Scientist: The target is a DUF3006 domain-containing protein from Lachnospiraceae, possibly a single domain of it: MNIAEGTMAVIDRIEDGIVTVELEDETIVHWKKEEMPEGIKEGYVLCYQKGQWVIDMAAYEKRKREIEEMLFDFFD

The starting nanobody, numbered sequentially along its chain, is: QVQLQESGGGSVQAGGSLRLSCVASGSILNIVLMDWYRQAPGKQRELVAGIFSSGIEVYGDFVKGRFTISRDNAKNTVYLQMDSLKPEDTAVYYCAAIKLLPSGKRLNYWGHGTQVTVSS

Backbone model:
Amino acid sequence: MNIAEGTMAVIDRIEDGIVTVELEDETIVHWKKEEMPEGIKEGYVLCYQKGQWVIDMAAYEKRKREIEEMLFDFFD
Amino acid sequence: QVQLQESGGGSVQAGGSLRLSCVASGSILNIVLMDWYRQAPGKQRELVAGIFSSGIEVYGDFVKGRFTISRDNAKNTVYLQMDSLKPEDTAVYYCAAIKLLPSGKRLNYWGHGTQVTVSS
């Protein structure tokens, strides 16, 4: 599979050695866990850099903040 | 792509109850919030209830404990139990889903709506 440089993905599920991710275009892709960086968790954001998936902690934190903002919008 | 299908609408006498269902299908992995909205003729659409993927529930002020949102993850279905219905609850009820893309961009998906009519 050809993944473009800078492609972003979010991890939905890690089970049975398979990592399921959703890409920015809503494409669902399954990868072997051994092809992923160490320390991945569900909800983490990845970026494809130079042939490898890399954890993007800044994007992960931004995504968490967006969810918190949705919740706060209900309480005011 | 996400498809949302509502069911359970209908006509009921004031004081009665209805249970709405919304089934989500397609690329549903990163839906973070599912909502019910309603719109009566000539009025703006308003939030009825929402349930976050975390399980946190939110309700519009007019609900005042009369409606309950719930979720069955095995069926990818969200429910709205509506009790003590009043004529002013008459509206089309829409299911909505919010997905967060990896970039943090929000995508909104809407169902077709289901009519609820409450007679006095």

Colleague: All structures and binding effects here come from computer prediction, not laboratory measurement.

Scientist: Do lysine in place of the binder's Leu29, in CDR1, and phenylalanine in place of Leu100, in CDR3, give the target a stronger partner?

Colleague: Yes, a stronger predicted partner, and this becomes the working design. Lys29 stays against target Asp12, where a positive charge may suit, but leaves target Ile28. Phe100 keeps the backbone hydrogen bond to target Arg63 and lies against Glu66, Ile67 and Met70, a partly hydrophobic helix face. Neither replacement can be credited alone.

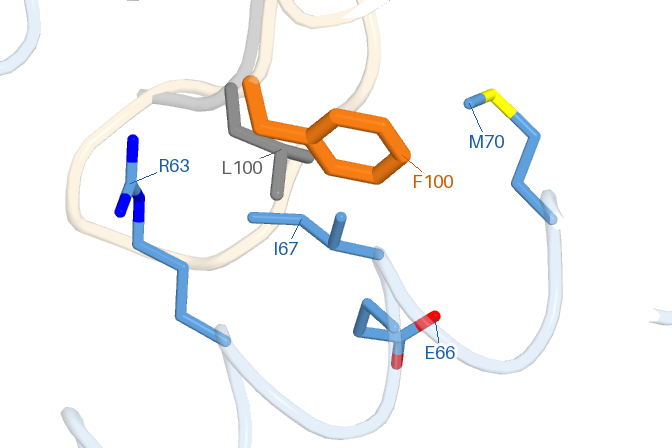
Phenylalanine in place of Leu100 beside target Arg63, Glu66, Ile67 and Met70, with the old side chain gray, the new orange and the target blue. The close-ups each come from a single predicted structure, whose polar contacts are dashed; only those that persist from model to model count as bonds in the text.

Scientist: Do tryptophan in place of Phe52, in CDR2, and lysine in place of Ser103, in CDR3, render the binder less effective?

Colleague: Yes, far less effective in prediction. Trp52 touches the same target residues, Met70, Leu71 and Phe74. Lys103 loses serine's hydrogen bonds to target Glu24 and Lys62, a plausible cost, though either replacement could be responsible.

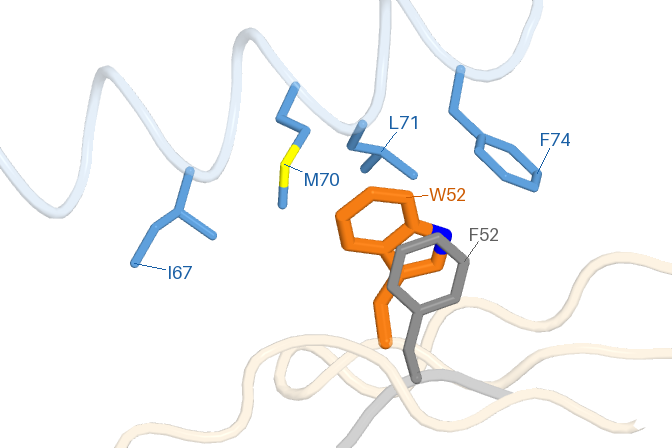
Tryptophan in place of Phe52, with target Met70, Leu71 and Phe74.

Scientist: Assess whether serine in place of Asn30, in CDR1, and tryptophan in place of Lys99, in CDR3, damage binding.

Colleague: They do; predicted binding suffers badly. Asn30 hydrogen-bonds to target Asp12, Glu22 and Arg63, whereas the shorter serine only grazes Asp12. Trp99 hydrogen-bonds to target Glu22 but, being uncharged, forfeits lysine's salt bridges with Glu22 and Glu26.

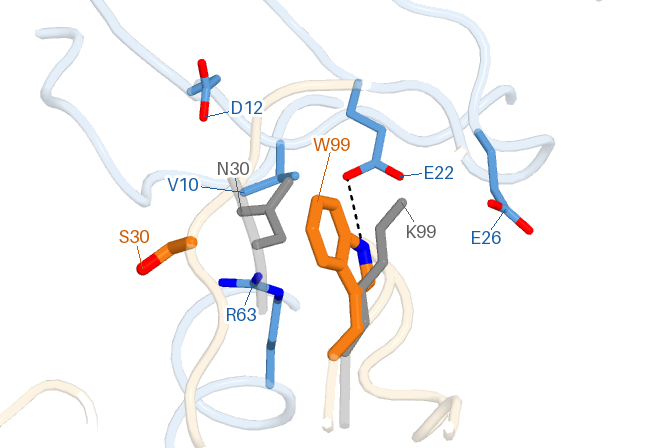
Serine in place of Asn30 and tryptophan in place of Lys99, with target Asp12, Glu22, Glu26 and Arg63.

Scientist: Could you check whether asparagine in place of Asp35, in CDR1, and methionine in place of Pro102, in CDR3, make a stronger partner?

Colleague: No, a much weaker one is predicted. Either residue at binder position 35 hardly reaches target Phe74. Pro102 nestles against target Met8, Ala9, Val10, Leu23 and Glu24. Methionine adds Val45 and Arg63 but loses Leu23, and may loosen a loop that proline stiffens.

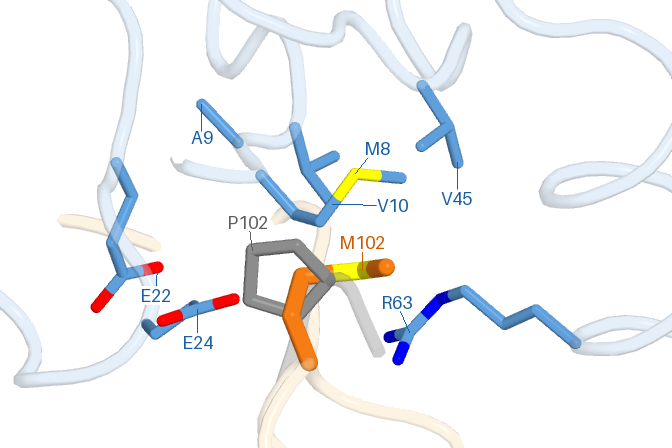
Methionine in place of Pro102, with target Met8, Val10, Glu24 and Val45.

Scientist: Do tyrosine in place of Leu33, in CDR1, and glutamate in place of Leu101, in CDR3, make the binder less effective?

Colleague: Yes, far less by prediction, and the complex cannot be modelled reliably. In the working design, Leu33 touches target Met70 and Phe74, and Leu101 touches target Glu24 and Glu26. Tyrosine might crowd the former pair, or the latter might repel glutamate.

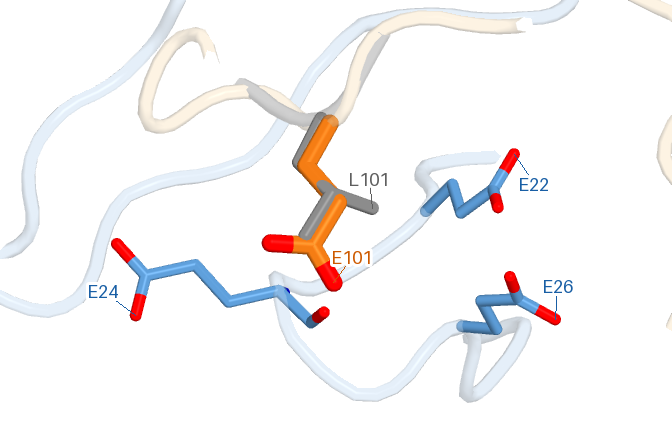
Glutamate in place of Leu101, with target Glu22, Glu24 and Glu26.

Scientist: Assess whether tryptophan in place of Arg106, in CDR3, damages binding.

Colleague: It does; predicted binding suffers. Both side chains rest against target Met70, so the ring gains no new partner, while binder Leu33 loses its own Met70 contact. Removing a positive charge near target Glu66 may also matter.

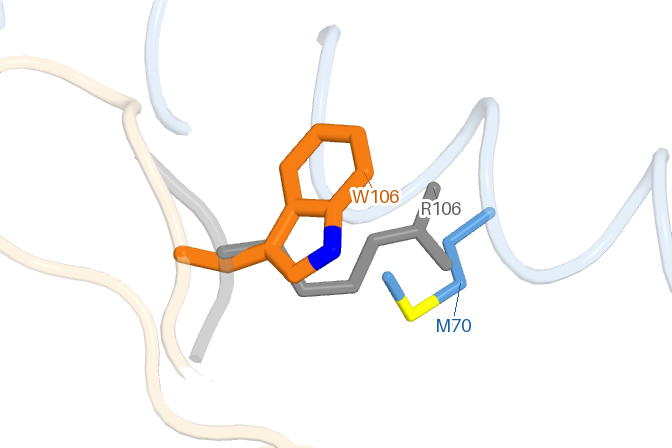
Tryptophan in place of Arg106, with target Met70.

Scientist: Do alanine in place of Val58, in CDR2, and isoleucine in place of Tyr109, in CDR3, give the target a stronger partner?

Colleague: No, a roughly equivalent one in prediction, so the working design stays. Ala58 keeps target Phe74 but loses Phe75, which binder Phe52 picks up. Ile109 cannot make tyrosine's hydrogen bond to target Glu26. Both lost contacts seem dispensable here.

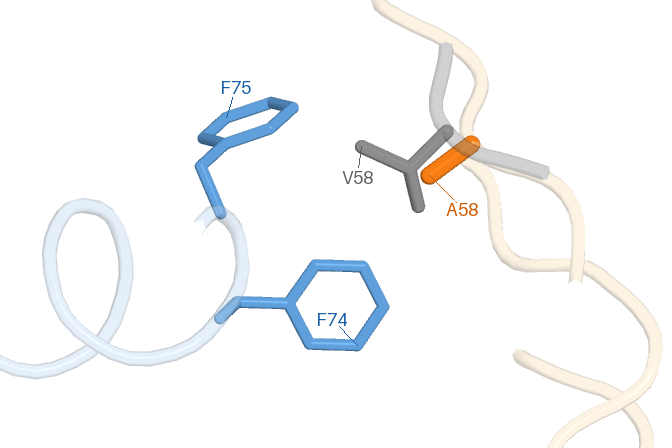
Alanine in place of Val58, with target Phe74 and Phe75.

Scientist: Does arginine in place of Ser103 render the binder less effective?

Colleague: Yes, far less effective, as modelled. Arginine gains a salt bridge with target Glu24 and a hydrogen bond to the target's Gly6 backbone, but loses serine's hydrogen bonds to Glu24 and Lys62. Binder Leu101 also loses its backbone bond to target Arg63. As with lysine, a long side chain may unseat the loop.

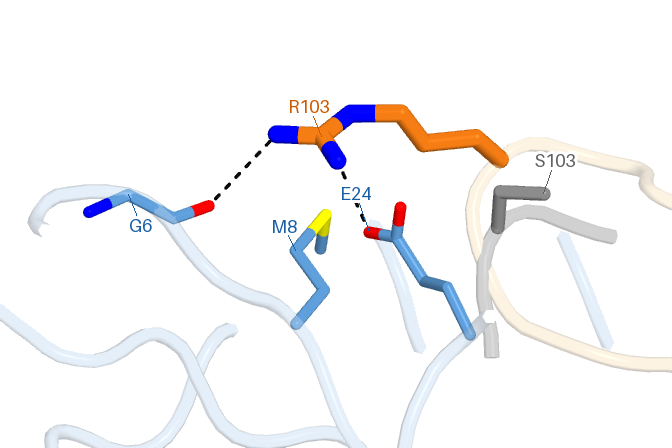
Arginine in place of Ser103, with target Gly6, Met8 and Glu24.

Scientist: Assess whether tyrosine in place of Phe52 and arginine in place of Pro102 damage binding.

Colleague: They do; predicted binding suffers severely, and no dependable binding arrangement emerges. Tyrosine would bring a hydroxyl toward hydrophobic target Met70, Leu71 and Phe74, and arginine a bulky charge into proline's niche by target Val10. Their effects can't be separated.

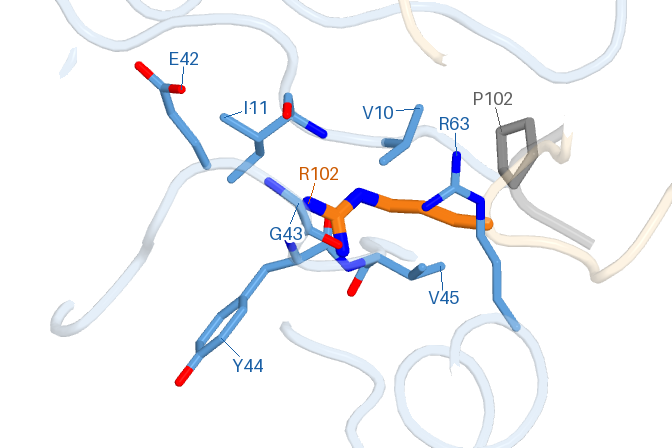
Arginine in place of Pro102, laid onto the working design's pose, with target Val10, Val45 and Arg63.

Scientist: Could you check whether aspartate in place of Asn30 and lysine in place of Gly104, in CDR3, make a stronger partner?

Colleague: No, a far weaker predicted one, with uncertain placement on the target. Aspartate lacks the amide that lets Asn30 donate hydrogen bonds to target Asp12 and Glu22. Gly104 just brushes target Arg63 and Glu66, where lysine might meet crowding or repulsion from Arg63. Both explanations are tentative.

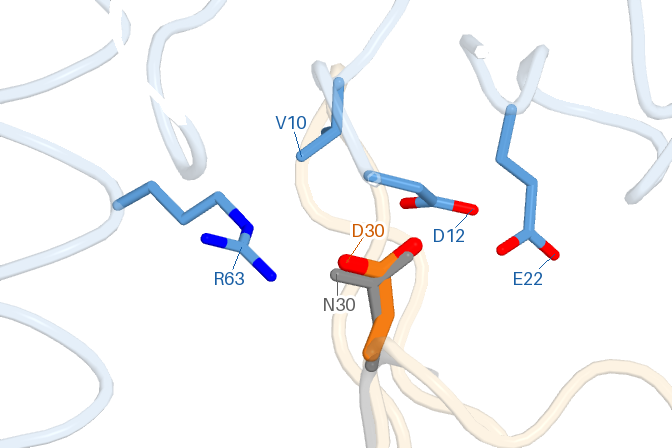
Aspartate in place of Asn30, with target Asp12, Glu22 and Arg63.

Scientist: Does arginine in place of Lys99 make the binder less effective?

Colleague: Yes, it is predicted to be less effective. Arginine keeps the salt bridge with target Glu22 but loses Glu26. Charge alone seems insufficient; lysine's compact tip apparently fits better between these glutamates.

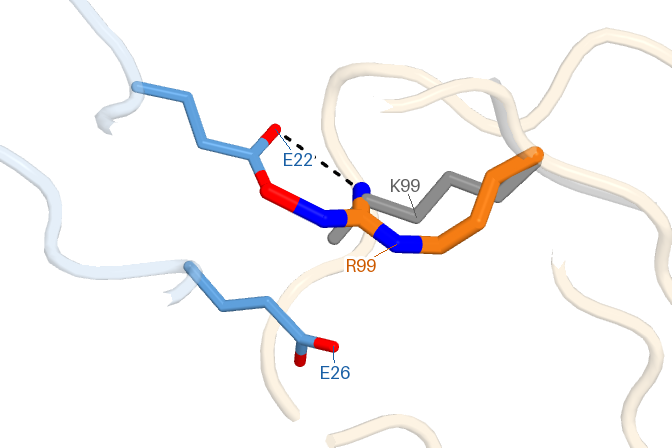
Arginine in place of Lys99, with target Glu22 and Glu26.

Scientist: Assess whether tyrosine in place of Leu101 and threonine in place of Gly104 damage binding.

Colleague: They do; computed binding suffers greatly. Tyr101 hydrogen-bonds to target Glu22 but gives up Glu26 and the backbone bond to Arg63, while Thr104 only skims target Glu66. The binder shifts, losing contacts in CDR1 and CDR2, perhaps to accommodate the added bulk.

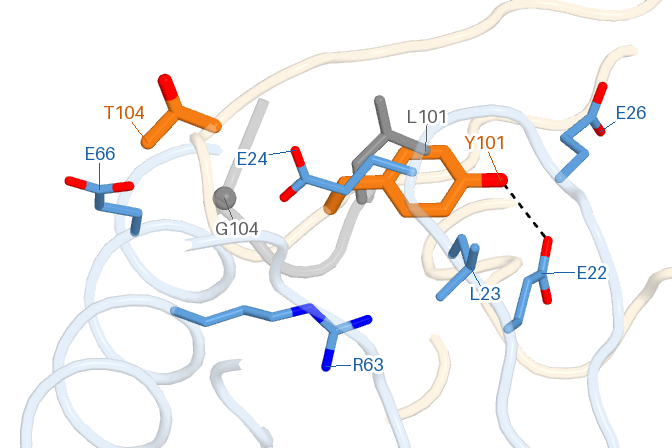
Tyrosine in place of Leu101 and threonine in place of Gly104, with target Glu22, Glu24, Arg63 and Glu66.

Scientist: Does alanine in place of Gly104 give the target a stronger partner?

Colleague: Yes, a stronger predicted partner, and the new working design. Where glycine makes only glancing contact, alanine sits against target Lys62, Arg63 and Glu66. Its methyl group probably fills a small gap along the helix, and may steady the loop.

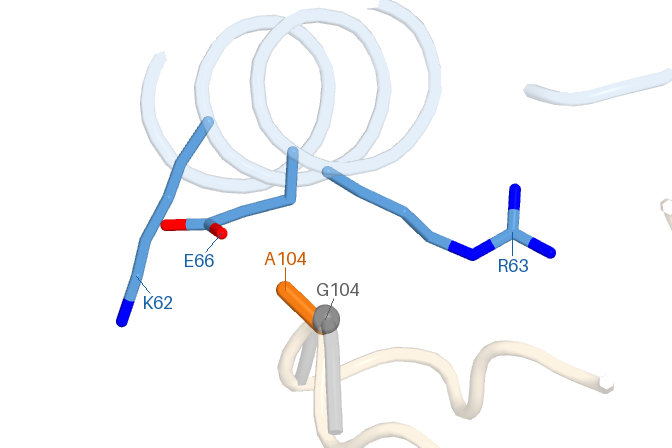
Alanine in place of Gly104, with target Lys62, Arg63 and Glu66.

Scientist: Does glycine in place of Pro102 render the binder less effective?

Colleague: Yes, far less effective in the model. Proline's close fit against target Met8, Ala9, Val10, Leu23 and Glu24 dwindles to faint contacts, and binder Ser103 loses target Met8. Glycine probably leaves a hollow and a floppier loop.

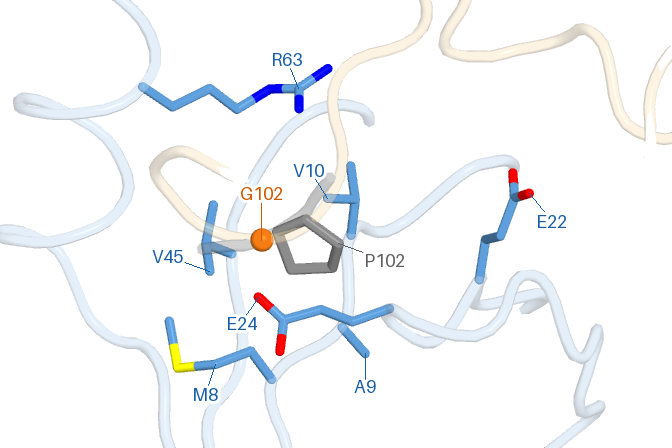
Glycine in place of Pro102, with target Met8, Ala9, Val10 and Glu24.

Scientist: Assess whether phenylalanine in place of Ile98, in CDR3, and isoleucine in place of Leu101 damage binding.

Colleague: They do; predicted binding drops sharply, leaving no trustworthy structure to interpret. Ile98 touches target Met70, where a ring may not fit. Isoleucine branches nearer the backbone than Leu101 and might disturb its bond to target Arg63. Either is only a guess.

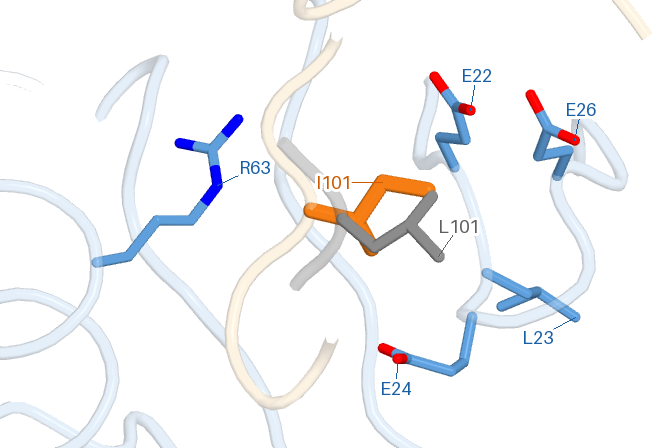
Isoleucine in place of Leu101, laid onto the working design's pose, with target Glu24, Glu26 and Arg63.

Scientist: Could you check whether leucine in place of Pro102 makes a stronger partner?

Colleague: No, a much weaker one is expected. Like methionine, leucine reaches target Val45 but loses Leu23. Binder Ser103 and Ala104 also lose target Met8 and Arg63, respectively. Hydrophobicity apparently cannot substitute for proline's shape and backbone constraint.

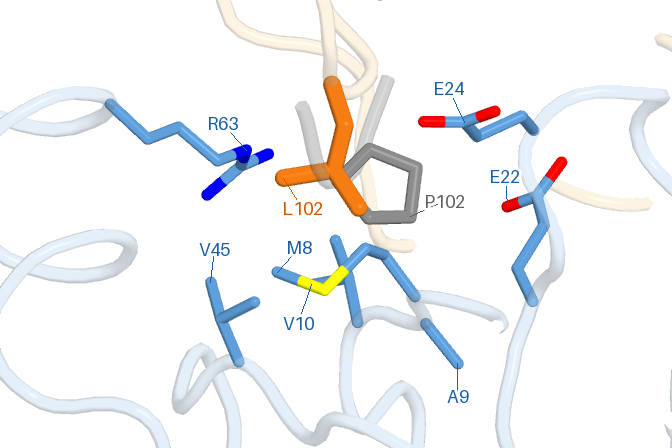
Leucine in place of Pro102, with target Met8, Val10, Glu24 and Val45.

Scientist: Do tyrosine in place of Ala104 and histidine in place of Leu107, in CDR3, make the binder less effective?

Colleague: Yes, far less, according to the prediction. Tyr104 keeps target Lys62, Arg63 and Glu66, adding a hydrogen bond to Lys62. His107, like leucine, scarcely meets target Glu26. These contacts don't explain the drop, though tyrosine may be too bulky.

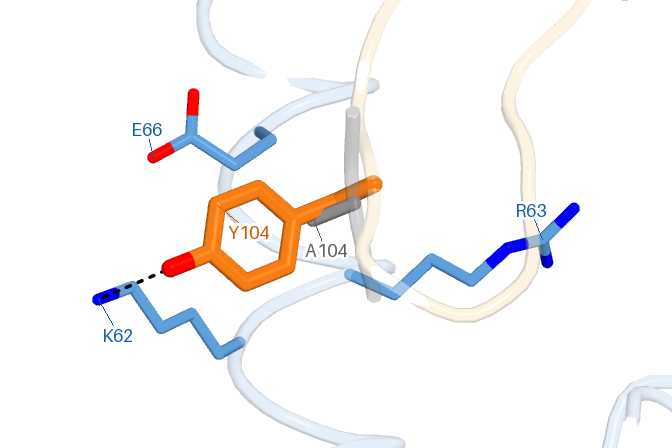
Tyrosine in place of Ala104, with target Lys62, Arg63 and Glu66.

Scientist: Assess whether glutamate in place of Asn30 and aspartate in place of Asn108, in CDR3, damage binding.

Colleague: They don't; predicted binding improves, and both are carried forward. Glu30 trades asparagine's hydrogen bonds for a salt bridge with target Arg63 and contact with Val10 and Asp12, despite Asp12's like charge. It may reach Arg63 better than the shorter aspartate could. Binder position 108 has no lasting target contact either way, but its contribution isn't isolated.

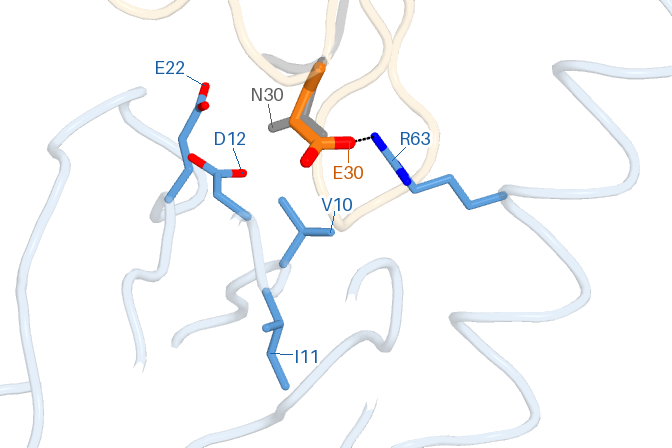
Glutamate in place of Asn30, with target Val10, Asp12 and Arg63.

Scientist: Which design is best overall?

Colleague: This latest one, carrying Lys29, Glu30, Phe100, Ala104 and Asp108. It has a confidently modelled interface and is predicted to bind far better than the starting nanobody: QVQLQESGGGSVQAGGSLRLSCVASGSIKEIVLMDWYRQAPGKQRELVAGIFSSGIEVYGDFVKGRFTISRDNAKNTVYLQMDSLKPEDTAVYYCAAIKFLPSAKRLDYWGHGTQVTVSS

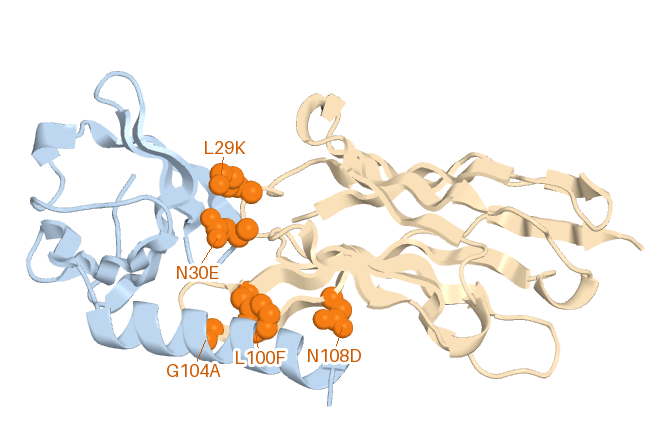
The whole final complex, target pale blue and binder pale orange, with side chains that differ from the start as orange spheres.

Scientist: What does this target want from a binder?

Colleague: The predictions favor a closely fitted CDR3: Lys99 between target Glu22 and Glu26, Pro102 against the target's Met8 to Val10 strand, Ser103 hydrogen-bonding to target Glu24, and little Ala104 against the helix. Binder Phe100 and Leu101 add backbone bonds to target Arg63.

They also favor hydrophobic cover, from binder Leu33, Phe52, Ile56, Ile98 and Phe100, over target Ile67, Met70, Leu71, Phe74 and Phe75. In CDR1, Lys29 by target Asp12 and Glu30 by target Arg63 offer complementary charges, though each arrived with another replacement. Binder positions 58 and 109 appear more forgiving.

The predictions argue against replacing Pro102 or Lys99, long basic side chains at 103, tryptophan at 106 and, less certainly, changing Leu101 or exceeding alanine's size at 104. An extra hydrogen bond or salt bridge seems a poor trade if it disturbs the loop's fit.